The target was a ferredoxin family protein from the Terrabacteria group.

Target sequence: MSKEHGAEPKKRPDAVGEAAQADKAPPVSIKAEWCKACGICVEFCPLKVFDTDEESRPVIARPEACSLCRICEQLCPDFAIRVRRDKEREPDK

Starting nanobody, numbered sequentially along the chain: QVQLQESGGGLVQAGGSLRLSCAASGITSNDNYWAWYRQTPGKQRERIAIISSRGKTLYVDSVKGRFTISRDDAKNTMYLQMNSLIPEDTAVYYCNLILIDGHELYEFWGRGTQVTVSS

Backbone model:
């Protein structure tokens, strides 16, 4: 209960309008050799960055939609996903 | 303004059951994700269950098989059915909602509800 009470809206700290700029590193990457094709990142990405290929593996289909929220990184049981960190946009927590 | 209200917490004996509810008001988006978190004193808040906009669920191992997250979109309400409770489940339980509006995510938290499991 220690924070601001109620459901006061906050943008996620990593929500940037141009997360997939051409001059920057890709917003998300997948280490294929670690990935077990569990489908978690595809299902739980709110902005639907990933699709599934014919072998049930994640494909980064819409990198420009990524908000750098890190949900996929946090949920991946095999630690196969890394989300880019922009130092100037570091979360306050 | 979106507001979240948890209910259903309380004191229960080990082996017992509780059902938590989280009702949202002010929702304007049908595309949303819900989660339950819990926090014990001295520890970081942990996500224990999440349910996608399409109803798919994921649980941490410590609650898998005992807890069930569900949603009723007509009522803008999420539930956590908690069975076979053990004292280690004692915590403050928090409702979490992520709304999608265009390219932006908005995150909301409830105030939390105490669950105490006595031996």

All structures and binding outcomes described here were computed, and none was measured in an experiment.

## Trial 1: S52G/G102D

The binder mutations S52G/G102D caused a large decrease in predicted affinity relative to the starting design. In the binder's CDR2, S52 had donated or accepted a hydrogen bond with target E43 and rested against that residue and F44, both in a helix. G102, in CDR3, had only grazed target L47.

The variant could not be placed reliably on the target, so its contacts were unknown. Glycine removed the hydroxyl at position 52, while aspartate brought a charge near a hydrophobic residue and restricted a flexible loop position. Either could have been responsible.

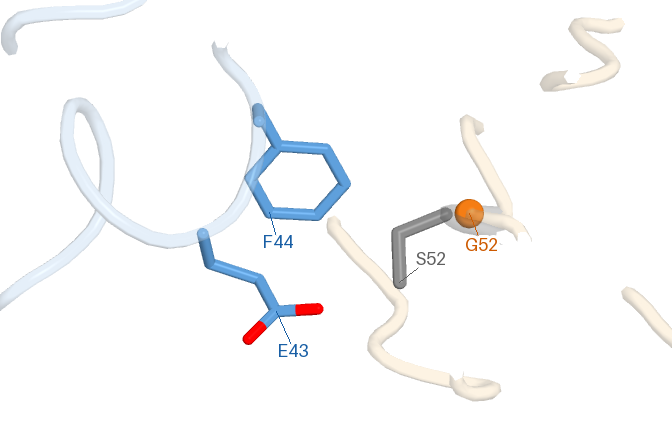
S52G beside target E43 and F44, with the variant laid onto the earlier pose; the old side chain is gray, the new one orange and the target residues blue. Each close-up shows one of several predicted models, with close polar atoms joined by dashes; only those that persist from model to model count as bonds in the text.

## Trial 2: S52V/I98T

With S52V/I98T, predicted affinity fell far below that of the starting design, which remained the running best. Valine replaced the serine hydroxyl with a branched, nonpolar group unable to hydrogen bond to target E43. Threonine made binder position 98 smaller and more polar, where the CDR3 isoleucine had lightly brushed target R12 and I71.

No dependable binding pose emerged. Losing the polar contact with E43 was a plausible cause, although the change at position 98 could also have contributed.

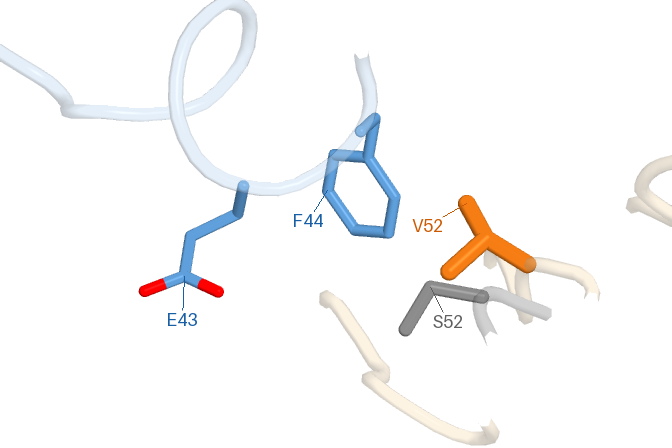
S52V with target E43 and F44.

## Trial 3: D31S/L105I

The predicted effect of D31S/L105I was strongly negative. Binder D31, in CDR1, had formed a salt bridge with target K48. Binder L105, in CDR3, had lain against target R12 and the loop residues P46, L47 and C69.

Serine gave up the negative charge that complemented the lysine. Isoleucine kept the size and hydrophobicity of leucine but branched closer to the backbone, which may have fitted this patch less well. The model found no convincing pose, and the two effects could not be separated.

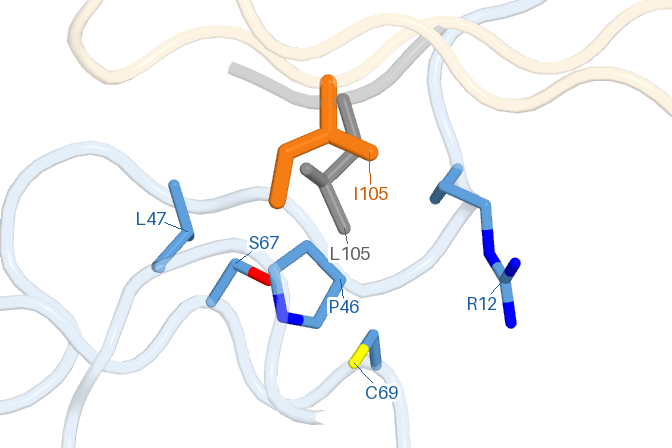
L105I among target R12, P46, L47, S67 and C69, with the variant laid onto the earlier pose.

## Trial 4: I98V

On its own, I98V decreased predicted affinity. The shorter side chain lost the faint contacts that isoleucine had made with target R12 and I71, and the binder shifted. Binder Y33 no longer packed against target F44 or hydrogen bonded to the backbone of E43. New packing appeared between binder R54 and target E43, binder K56 and target F44, and binder I100 and target L47.

Removing one methyl group thus had consequences across the interface. This suggested that I98 helped set the binder's position despite making little direct contact.

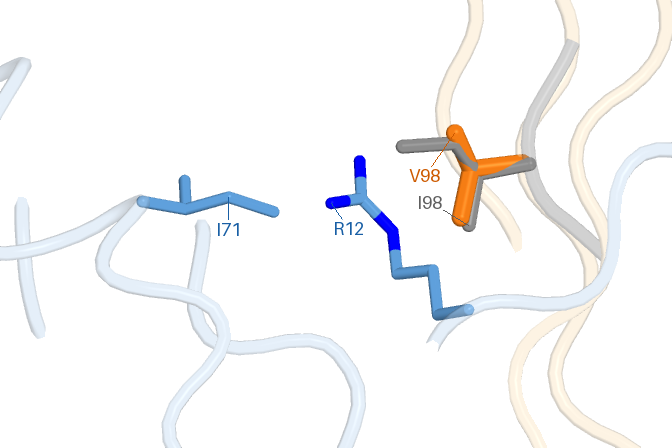
I98V with target R12 and I71.

## Trial 5: T57V/L105Y

Predicted affinity dropped sharply with T57V/L105Y. Binder T57, in CDR2, had been at the edge of contact with target F44, and valine kept its shape while removing its hydroxyl. At position 105, tyrosine put a large ring with a polar tip where leucine had fitted against target P46, L47 and C69.

The complex was too uncertain to read contacts from. As in trial 3, the patch may have preferred the shape of leucine, but the accompanying mutation again left this unproven.

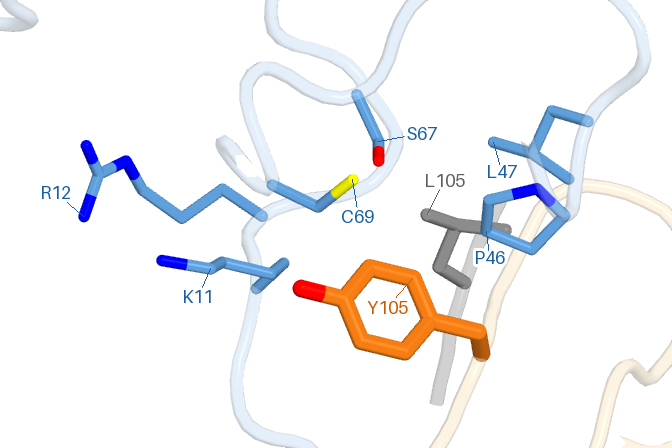
L105Y with target K11, R12, P46, L47, S67 and C69.

## Trial 6: G102Y/Y106D

The CDR3 pair G102Y/Y106D had a large negative predicted effect. Binder G102 had sat just within reach of target L47, and binder Y106 had packed against target K11.

An aspartate near a lysine might have been expected to form a salt bridge, but the variant yielded no trustworthy pose in which to look for one. The loop may have needed the flexibility or small size of glycine at position 102, which would also fit trial 1. The loss of the aromatic ring at position 106 was another possible cause.

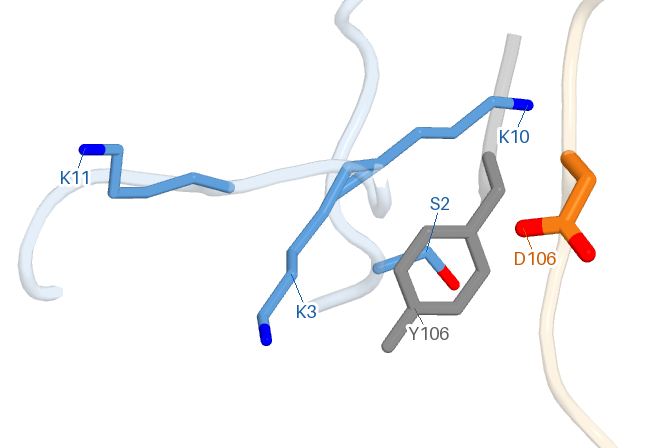
Y106D with target S2, K3, K10 and K11.

## Trial 7: I51T/S52L

Combining I51T/S52L in CDR2 greatly decreased predicted affinity. Binder I51 had made only marginal contact with target F44, and threonine may have weakened the local hydrophobic packing. Leucine at position 52 was much bulkier than serine and offered no hydrogen bond to target E43.

The binding mode was again unresolved. Glycine, valine and leucine differed widely in size but all lacked a polar side chain, which pointed to the hydrogen bond as a possible common factor.

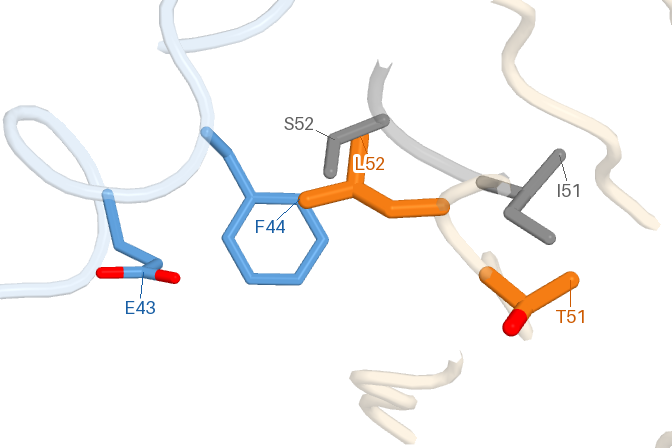
S52L and I51T with target E43 and F44.

## Trial 8: I100L/L105P

For I100L/L105P, the predicted effect was negative and large. Both binder residues had packed against target P46, with L105 also reaching R12, L47 and C69.

Proline shortened the reach of position 105, removed a backbone NH and constrained CDR3, any of which could have disturbed that packing. Leucine at position 100 changed only the branching. Without a reliable pose, the share of each mutation was unclear.

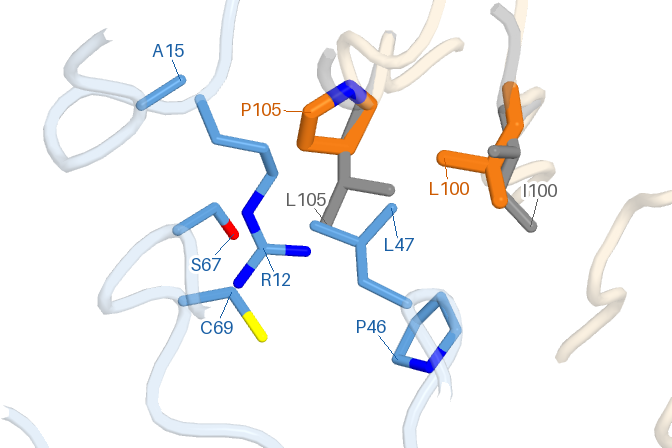
L105P and I100L near target R12, A15, P46, L47, S67 and C69, with the variant laid onto the earlier pose.

## Trial 9: I100L

Tested alone, I100L lowered predicted affinity relative to the starting design. The side chain moved its packing from target P46 to L47, and binder Y33 lost its hydrogen bond to the backbone of target E43.

Branching next to the backbone, as in isoleucine, may have helped position 100 stay against the proline ring. The decrease was smaller than in trial 8, implying that L105P had added a cost of its own there.

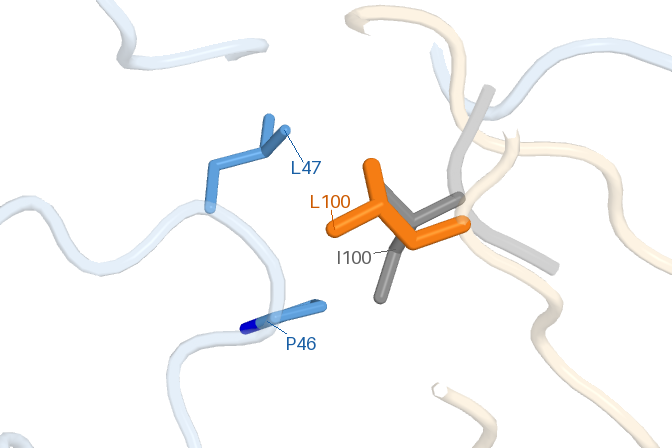
I100L with target P46 and L47.

## Trial 10: H103G

Predicted affinity increased with H103G, and this variant became the running best. Histidine and glycine at this CDR3 position both only skimmed target L47, but the binder settled into a different pose. Binder Y33 gained a hydrogen bond to target K48, binder I98 packed against target P46, and binder I100 added contact with target L47.

In exchange, the binder lost the Y33 hydrogen bond to the target E43 backbone, the E104 salt bridge to target K11 and the L105 contact with target R12. Glycine probably let CDR3 fit more closely around the P46 and L47 loop, outweighing those losses.

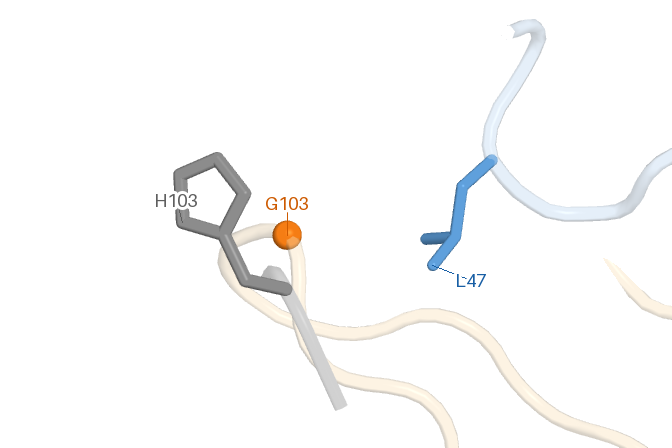
H103G with target L47.

## Trial 11: Y33W/T57I

Added to the H103G design, Y33W/T57I produced a steep decrease in predicted affinity. Binder Y33, in CDR1, had packed against target F44 and P46 while hydrogen bonding to K48. Tryptophan kept that packing and also touched E43, but lost the hydrogen bond. The pose shifted, and the salt bridge from binder D31 to target K48 disappeared too.

Isoleucine at position 57 stayed as peripheral to target F44 as threonine had been. The contacts therefore suggested that the larger ring had cost both polar links to K48, though Y33W was not tested alone.

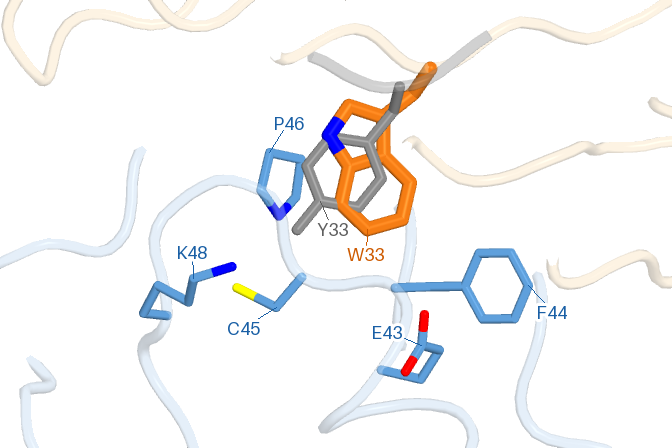
Y33W with target E43, F44, C45, P46 and K48.

## Trial 12: D101E/Y106M

The predicted effect of D101E/Y106M was positive, and both mutations joined H103G in the running best. Neither CDR3 position made a stable target contact before or after, since Y106 had already ceased to pack against target K11 in the H103G design.

Glutamate lengthened an acidic side chain, and methionine replaced a rigid ring with a flexible chain. The pose shifted, perhaps through a change in loop shape, but the contacts did not explain the gain or show which mutation supplied it.

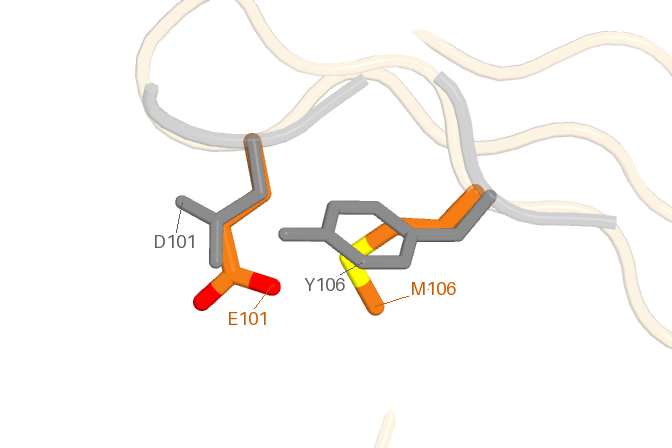
Y106M and D101E, with no target residue close enough to be drawn.

## Trial 13: R54Y/G103H

Against the new running best, R54Y/G103H decreased predicted affinity by a wide margin. Binder R54, in CDR2, had packed against target E43 and formed a salt bridge with it, whereas tyrosine made no lasting contact. The restored H103 hydrogen bonded to the backbone of target S67.

The binder moved, and Y33 gained a hydrogen bond to the target F44 backbone and packing against I71. Framework residue R47 gained a hydrogen bond to the target L75 backbone. However, Y33 left target P46, and both Y33 and D31 lost target K48. The new contacts apparently did not compensate. Undoing H103G probably contributed, given trial 10, and R54Y may have added to the cost.

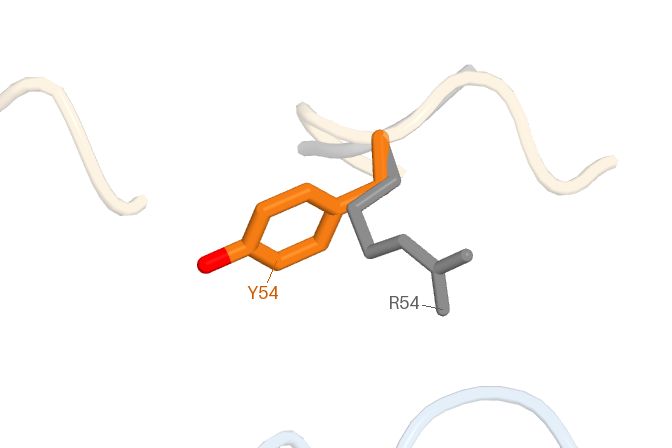
R54Y, with the old binder laid onto the new pose and no target residue close enough to be drawn.

## Trial 14: S52N/R54K

Predicted affinity decreased with S52N/R54K. Asparagine at binder position 52 hydrogen bonded to the backbone of target E43 and still packed against F44, but no longer against E43. Lysine at position 54 kept the positive charge yet failed to hold the salt bridge to E43.

Binder Y33 exchanged its hydrogen bond to target K48 for packing and a backbone hydrogen bond at target C45, and binder I98 lost target P46. This was a milder decrease than in the earlier trials at position 52, consistent with a preference for a polar side chain, although the backgrounds and partner mutations differed.

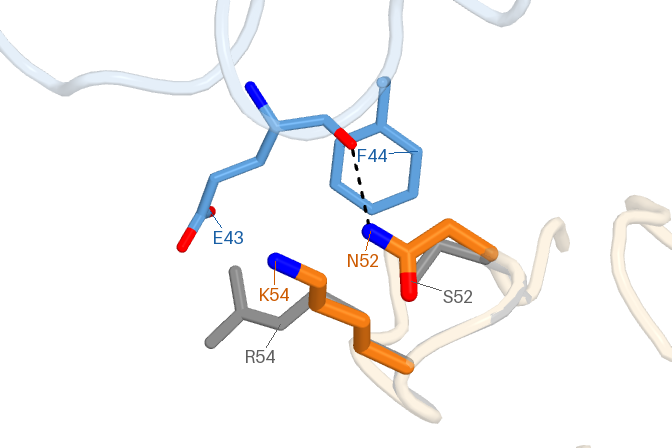
S52N and R54K with target E43 and F44, with the old binder laid onto the new pose.

## Trial 15: I51M/S52V

A large negative predicted effect followed I51M/S52V. Methionine replaced a branched binder residue on the fringe of target F44, and valine again removed the hydroxyl that had bonded to target E43. The model could not settle on a pose.

Valine at position 52 had now accompanied a large decrease with two different partners and in two backgrounds. That strengthened the case for serine without isolating its contribution.

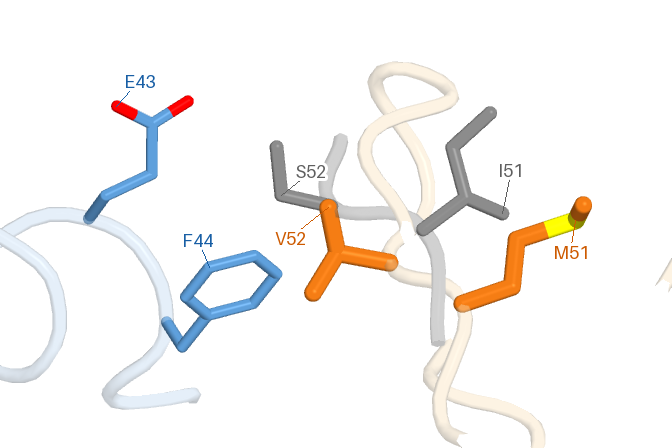
S52V and I51M with target E43 and F44.

## Trial 16: K56R/I100V

K56R/I100V increased predicted affinity and was carried forward. In CDR2, arginine kept the packing of binder K56 against target E43 and F44 and added a hydrogen bond to the backbone of target C38. Its long side chain and several hydrogen bond donors suited such a contact. In CDR3, valine preserved the packing of I100 against target P46 and L47, retaining the branch next to the backbone that leucine had lacked.

The new hydrogen bond was a plausible source of the gain, but neither mutation was tested alone. Binder R54 lost its salt bridge to target E43, so that pairing was evidently not essential.

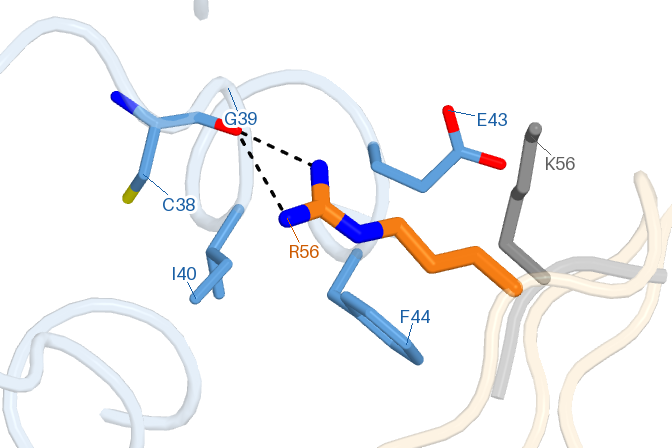
K56R with target C38, G39, I40, E43 and F44.

## The resulting design

The best design overall carried K56R/I100V/D101E/H103G/Y106M. Its predicted affinity was far higher than that of the starting design, and its interface was modelled with confidence.

Final sequence: QVQLQESGGGLVQAGGSLRLSCAASGITSNDNYWAWYRQTPGKQRERIAIISSRGRTLYVDSVKGRFTISRDDAKNTMYLQMNSLIPEDTAVYYCNLILVEGGELMEFWGRGTQVTVSS

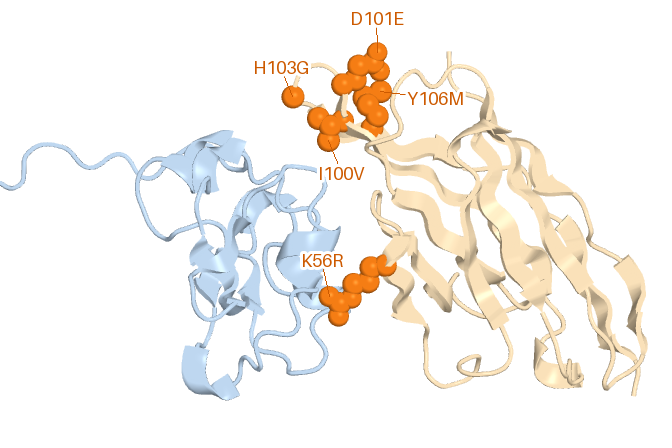
The whole final complex, with the target pale blue, the binder pale orange and the side chains that differ from the start shown as orange spheres.

## What the predictions favored

The predictions favored hydrophobic coverage of two target patches. Binder I50 and L58 covered the helical surface at target F44 and L75, with L58 also reaching I40. On the target loop, P46 was met by binder I98, V100 and L105, with L47 and C69 extending the patch. The preferred side chains were isoleucine at 98, isoleucine or valine at 100, and leucine at 105. Binder Y33 linked the patches by touching both F44 and P46.

Around this packing, the favored polar contacts were binder D31 and Y33 to target K48, a small hydroxyl side chain at binder 52 to target E43, binder R56 to the target C38 backbone, and binder R47 to target Q74. Glycine was favored at binder 103 and, less certainly, at 102. Contacts with the target's N-terminal stretch appeared dispensable, as the final interface did not rely on them.

The predictions argued against shortening I98, placing leucine at 100 and restoring histidine at 103. Nonpolar residues at 52, replacements for L105 and tryptophan at 33 also fared poorly, though only in paired mutations. Every variant that gave up the D31 salt bridge to target K48 showed a large decrease in predicted affinity.